# A nanobody against TolB, mutation by mutation

The target is a portion of TolB, a bacterial translocation protein. The site is a largely hydrophobic patch of β-sheet, bordered by loops, with a stretch of backbone open to hydrogen bonding.

Target sequence: MRANPQATEIAFLMRDDAGVVQLWLISPQGSGLRQLTANRSDIQSAFNWHPSGEWLGFVLENRIALCHARSGAVTFLTAEGESAPSADAIVFSPDGKYLAWMAEWTAIVSC

Starting nanobody: QGQLVESGGGLVQPGGSLRLSCADAGDTFSIYVMAWYRQAPGKERELVARISPLGSTDYADFVKGRFTISRDNAKSTLYLQMNSLKPEDTAMYYCARIEDELTGDVYWGQGTRVTVSA

Numbering runs sequentially along each chain and follows no antibody scheme. Every structure and every effect on binding here is computed, not measured. Each mutant is built on the best design so far, the incumbent.

At the start, the binder's CDR1 lies against target W55 and L66, CDR2 covers target L77, and CDR3 runs along the target strand from A73 to F76.

## Around the three binding loops

The first mutant pairs S56->H in CDR2 with L102->N in CDR3. Binder S56 hydrogen-bonds to target E82, while L102 rests on target N39, V74 and F76. The pair leaves predicted binding essentially unchanged. Neither new residue can be placed reliably, so the contacts cannot explain the tolerance, and the starting design stays.

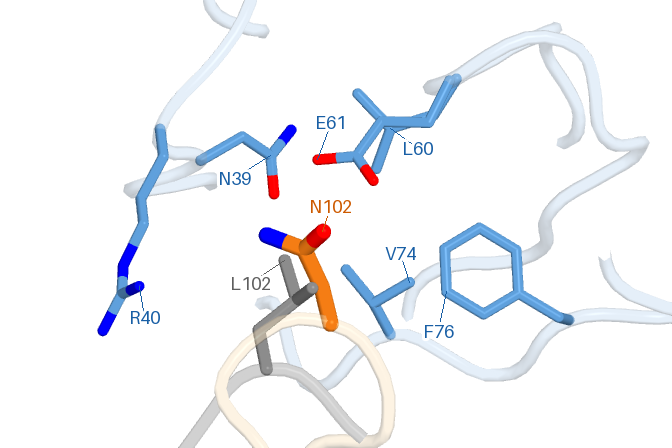
Binder L102->N beside target N39, V74 and F76, with the old side chain gray, the new one orange and target residues blue. In every panel, a dashed line is a polar contact in that particular model; a bond that most other predictions lack is treated as absent in the text.

Next come I31->R and L54->Q. Binder I31 sits against target W55 and L66, its backbone bonded to T75, and L54 lies on target L77 and T106. These CDR1 and CDR2 mutations are predicted to weaken binding. No dependable pose emerges, but both put polar groups where hydrocarbon meets a mostly nonpolar surface, and stripping water from them is probably costly.

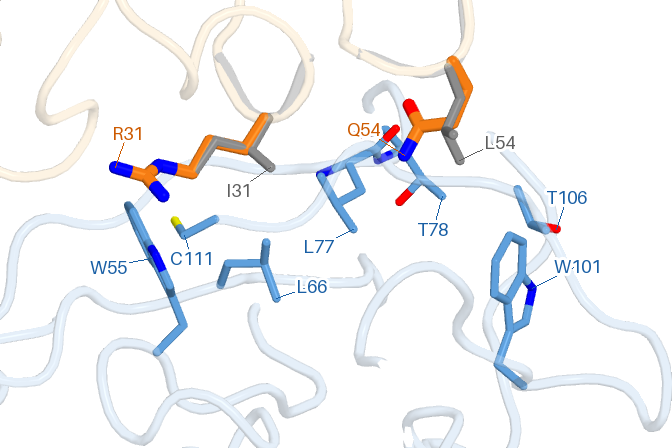
I31->R and L54->Q, laid onto the incumbent's pose, near target W55, L66, L77 and T106.

In CDR3, D100->S and E101->L replace neighboring acids. Binder D100 touches target A73 and hydrogen-bonds to the V74 backbone. E101 pairs main chain to main chain with target V74, lies over T75 and F76, and bonds to the F76 backbone. The combination is computed to be unfavorable for binding. The mutant's placement is uncertain, though leucine's side chain cannot hydrogen-bond, which may contribute.

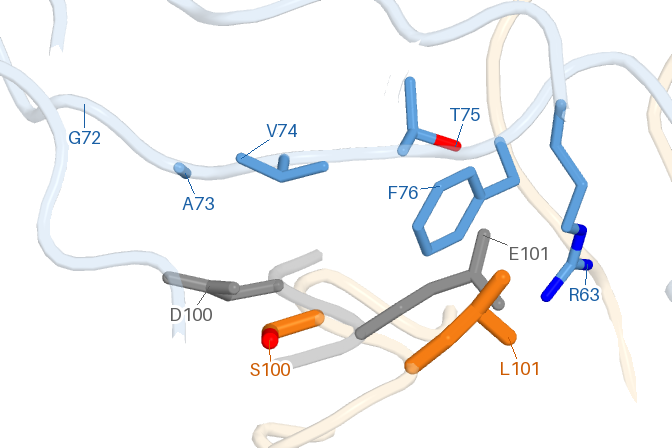
D100->S and E101->L, superposed on the incumbent's pose, along target A73 to F76.

I31->L reshapes the side chain on target W55 and L66, and P53->A removes a CDR2 ring that rests on target L77. The predicted outcome is no appreciable change in affinity, and neither mutation is kept. The new contacts are unresolved, but both positions stay nonpolar, which may be why the pair is tolerated.

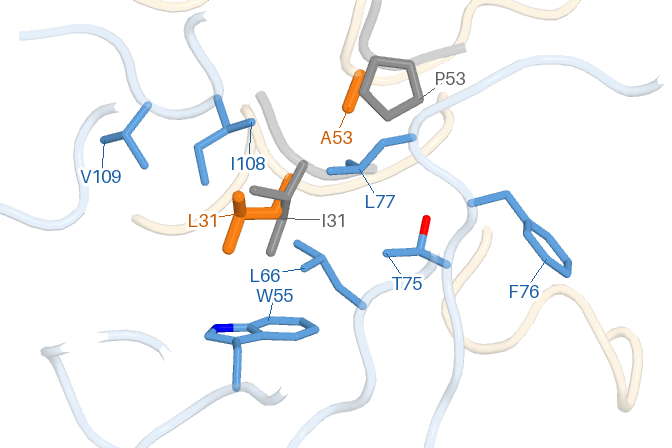
I31->L and P53->A with target W55, L66, T75 and L77.

## CDR1 and the face of the sheet

S30->N changes a binder residue that only grazes target I108 and V109, while I31->F puts an aromatic ring at the contact with target W55 and L66. Set against the incumbent, the mutant is superior in predicted binding, and both mutations carry forward. N30 remains peripheral. F31 keeps the old packing and the backbone bond to target T75, and also reaches target H50. The larger ring probably fills this partly aromatic patch better, although its effect is not separated from that of N30.

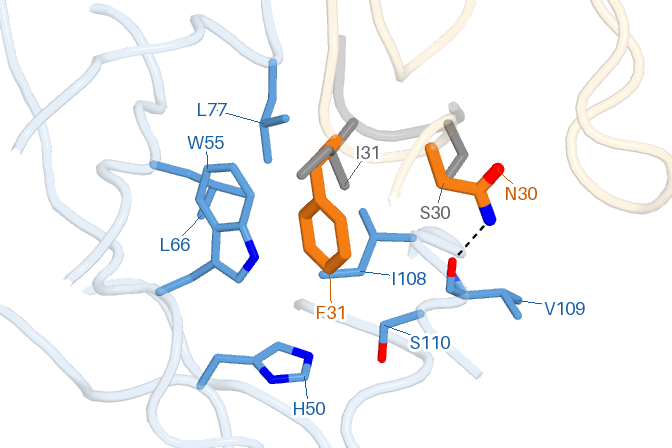
S30->N and I31->F among target H50, W55, L66, I108 and V109.

V33->A trims a CDR1 side chain that brushes target T75 and F76. Built from the incumbent, this mutant is modelled as the stronger binder and takes its place. A33 retains only a glancing contact with target T75, so no new interaction accounts for the gain. Perhaps the smaller residue lets its neighbors settle against the strand.

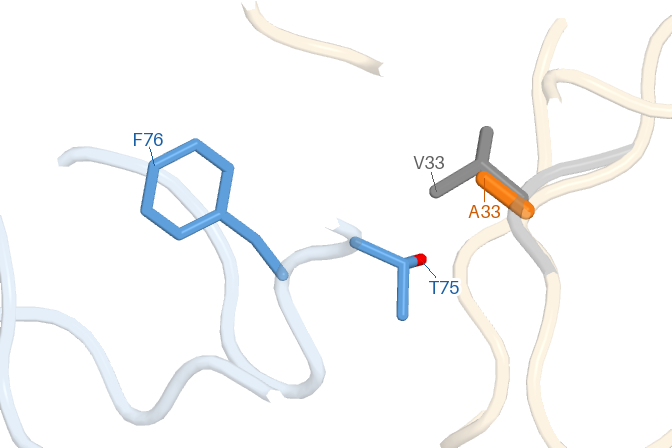
V33->A next to target T75 and F76.

## The strand from A73 to F76

E99->Q and D100->S each remove a negative charge from CDR3. Binder E99 skims target A73 and V74, while D100 contacts A73 and bonds to the V74 backbone. Together they weaken predicted binding. S100 keeps the aspartate's contacts, and Q99 still skims target A73, so the contacts say little about why. The lost charge may matter, at either position or both.

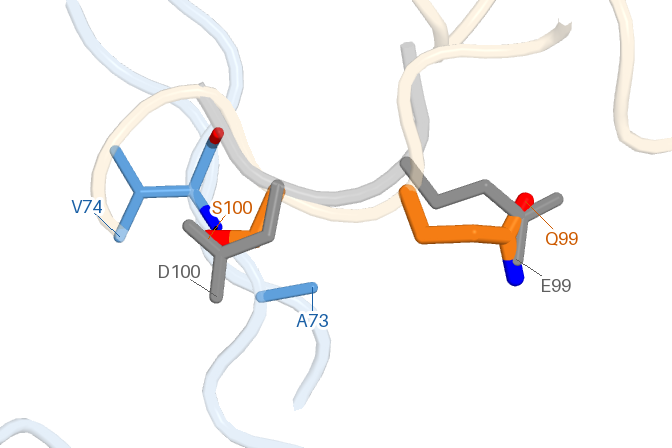
E99->Q and D100->S beside target A73 and V74.

S52->T adds a methyl group to a CDR2 residue in faint contact with target F76 and L77. With it, E101->D shortens the acid that lies over target T75 and F76 and bonds to the V74 and F76 backbone. This change to two binder loops is predicted to strengthen binding, and both mutations join the incumbent. T52 now hydrogen-bonds to the backbone of target L77, and D101 preserves the glutamate's contacts, though binder L54 loses its contact with target W101. The new bond could be responsible, as could a shorter acid with less flexibility to give up on binding.

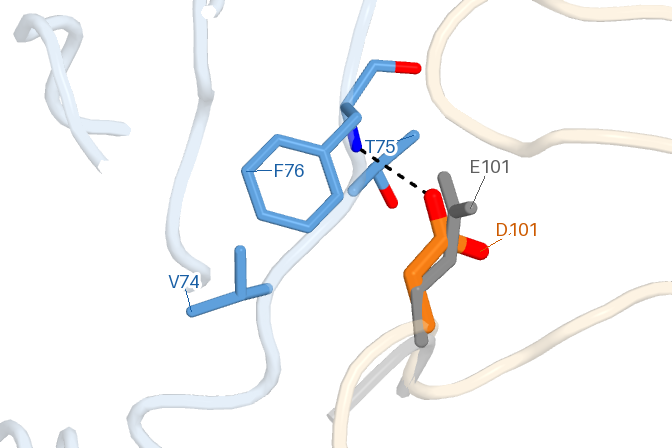
E101->D against target V74, T75 and F76.

D101->M, made alone, replaces that acid, bonded to the backbone of target F76, with a flexible nonpolar chain. The mutation is unfavorable for modelled binding. M101 still pairs with target V74 through its main chain and covers T75 and F76, but the bond to F76 is gone. A new contact between binder S56 and target A79 does not make up the difference. This suggests that position 101 needs a polar side chain suited to the target backbone, and that packing is a poor substitute.

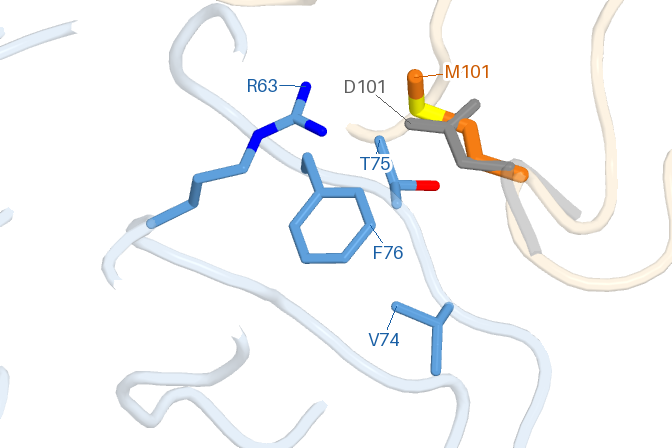
D101->M with target R63, V74, T75 and F76.

D101->L puts a branched hydrocarbon in place of the same aspartate on target V74, T75 and F76. The prediction is a large loss of affinity, with no trustworthy pose. Leucine resembles aspartate in shape, so the missing carboxylate is the likely cause.

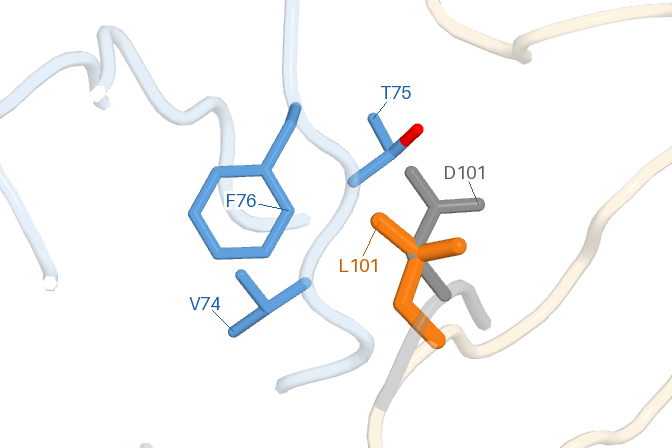
D101->L at target V74, T75 and F76.

## The strand and its flanks

Y32->W enlarges a CDR1 aromatic that leans on target W55, and P53->L replaces the proline, which by now touches both target T75 and L77. Compared with the incumbent, the mutant is about equal in predicted binding and is not adopted. W32 adds target H68, A73 and T75, while L53 lies on target L77 and I108. Binder F29 gains packing against target H50 and S52 and a backbone bond to target W55, but binder F31 loses its backbone bond to target T75. The gains and losses may cancel, so a broader footprint need not be a better one.

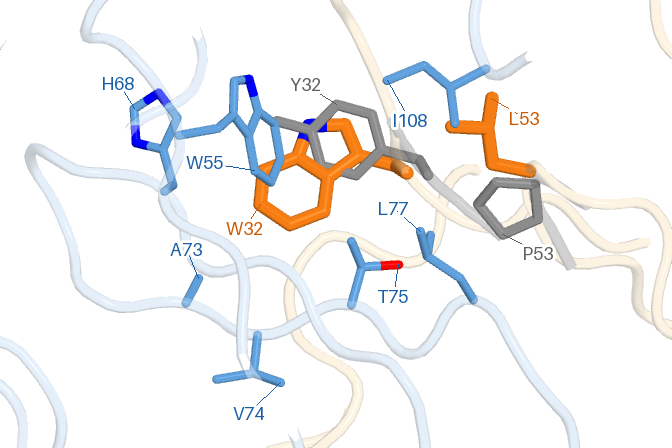
Y32->W and P53->L among target W55, H68, T75, L77 and I108.

N30->E places an acid at the binder's light contact with target I108 and V109, and D101->R reverses the charge of the residue bonded to target V74 and F76. The mutant is expected to be much the weaker binder. Its pose is undetermined, but arginine is long and donates hydrogen bonds where aspartate accepts them, so it plausibly suits this spot poorly. E30 may also contribute.

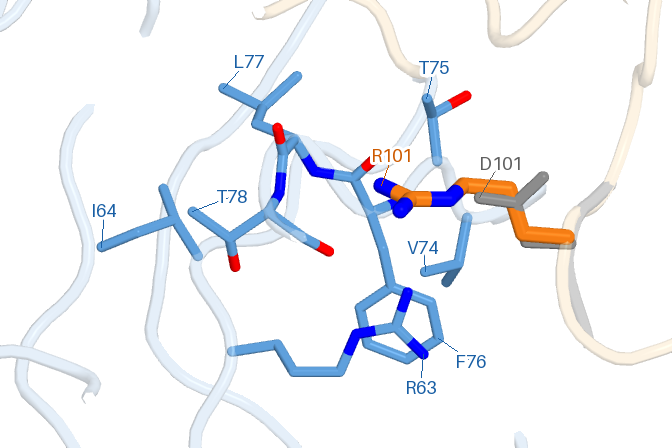
D101->R, laid onto the incumbent's pose, near target R63 and V74 to T78.

D100->N and D101->I neutralize both aspartates that hydrogen-bond to the target backbone at V74 and F76. The pair sharply weakens predicted binding, and the new residues cannot be located with confidence. Asparagine can still hydrogen-bond whereas isoleucine's side chain cannot, and the single mutants at 101 make that position the likelier cause.

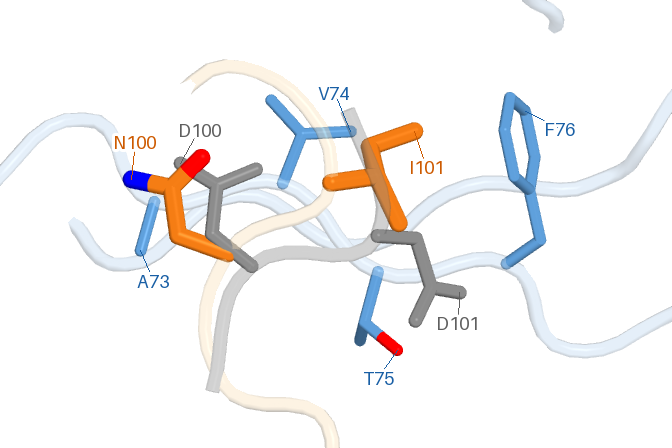
D100->N and D101->I along target A73 to F76.

P53->A now comes alone, taking the ring away from target T75 and L77. This CDR2 mutation lowers computed affinity. A53 only just reaches target L77, and binder F31 loses its backbone bond to target T75. Binder L54, S56 and D101 pick up contacts with target W101, A79 and T75, respectively, without offsetting the loss. Proline probably supplies both packing and a defined loop shape. Its earlier replacement, alongside I31->L in the starting design, was neutral, so its value may depend on its neighbors.

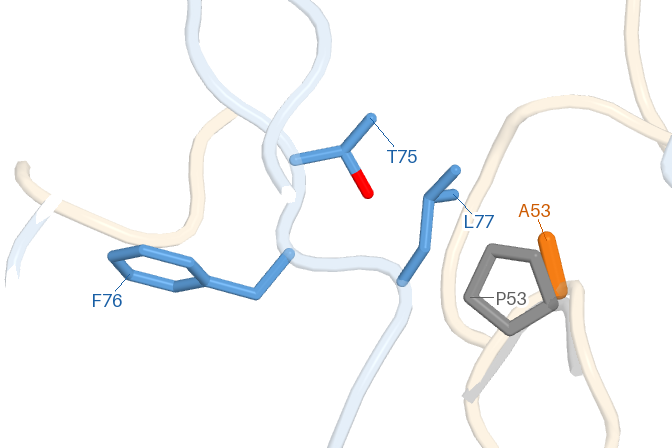
P53->A beside target T75, F76 and L77.

D100->M and D101->F exchange the aspartates lying along target A73 to F76 for bulky hydrophobic residues. The combination is strongly unfavorable for predicted binding. There is no reliable structure to inspect, but these side chains would probably cover polar backbone groups on the target without giving them good partners.

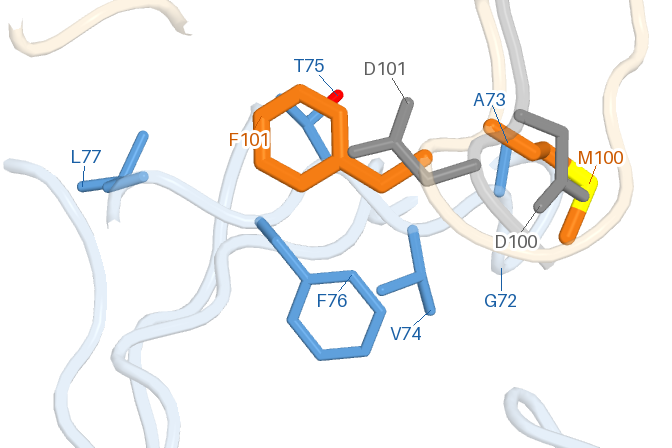
D100->M and D101->F, superposed on the incumbent's pose, along target G72 to L77.

P53->N puts an amide at the proline's contact with target T75 and L77, while L102->I moves the branch point of a side chain resting on target V74 and F76. The predicted result is a large drop in affinity. N53 keeps only target L77, I102 keeps the leucine's partners, and binder F31 again loses its bond to target T75. Binder T52, S56 and D101 gain contacts with target T78, A79 and T75, respectively. These shifts do not explain so large a drop, though altered loop geometry at either position might.

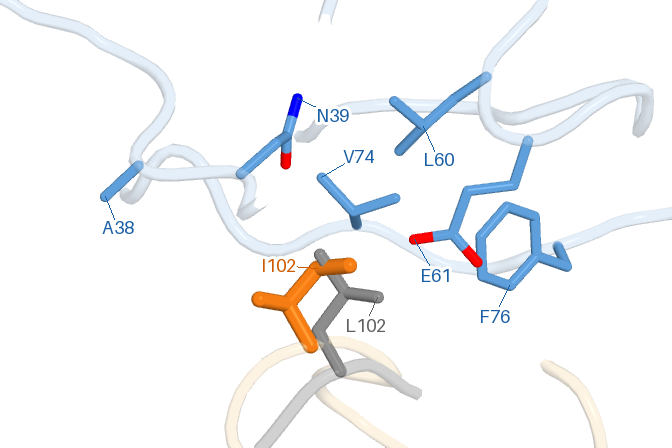
L102->I near target N39, L60, V74 and F76.

L54->V shortens the binder side chain on target L77 and T106, and L102->Y enlarges the one on target V74 and F76. Against the incumbent, the mutant's modelled binding is inferior. V54 keeps the same partners. Y102 leaves target V74 and spreads over N39, R40, L60, E61 and F76, hydrogen-bonding to E61 and the R40 backbone. Polar contacts with these target loops may be worth less than leucine's fit on the strand, or valine may pack less snugly.

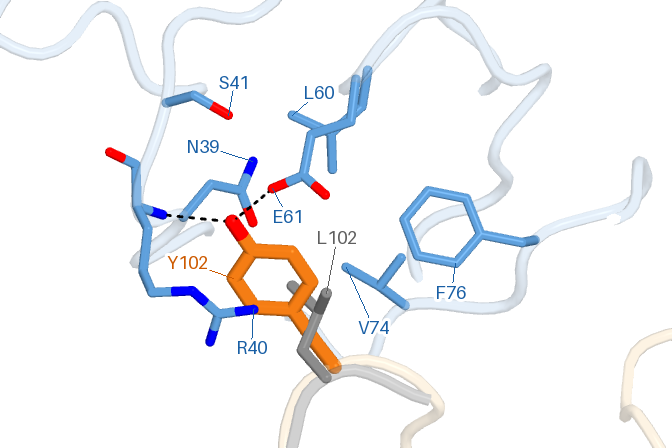
L102->Y among target N39, R40, L60, E61, V74 and F76.

## The whole interface

The best design carries S30->N, I31->F, V33->A, S52->T and E101->D. It is predicted to bind far better than the starting nanobody, although confidence in its modelled interface is only moderate.

Final sequence: QGQLVESGGGLVQPGGSLRLSCADAGDTFNFYAMAWYRQAPGKERELVARITPLGSTDYADFVKGRFTISRDNAKSTLYLQMNSLKPEDTAMYYCARIEDDLTGDVYWGQGTRVTVSA

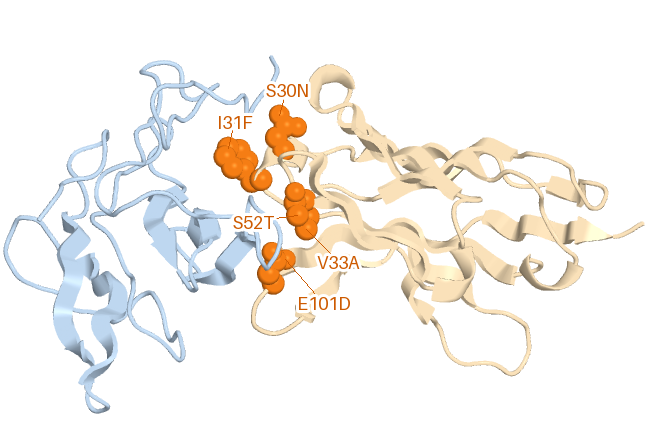
The final complex, with the target pale blue, the binder pale orange and side chains that differ from the start as orange spheres.

The predictions favor a binder that hydrogen-bonds to the target backbone from V74 to L77 and packs nonpolar side chains on either side. The clearest preference is for an acid at binder position 101, aspartate in the best design, supported by D100 on target V74 and T52 on target L77. For packing, they favor F31 against target H50, W55 and L66, an aromatic at 32 and a small residue at 33, with P53 and L54 over target L77 and L102 on target V74 and F76. Binder S56 adds a hydrogen bond to target E82, though it may be dispensable. Only positions 33, 53 and 101 are tested alone, so the other preferences are less certain.

Above all, the predictions argue against hydrophobic or positively charged residues at 101. They also discourage alanine or asparagine at 53 once F31 is in place, neutralizing 99 and 100 together, and making 31 and 54 polar together. Extra bulk at 32 or 102 adds contacts but, in the combinations tried, brings no gain in predicted binding.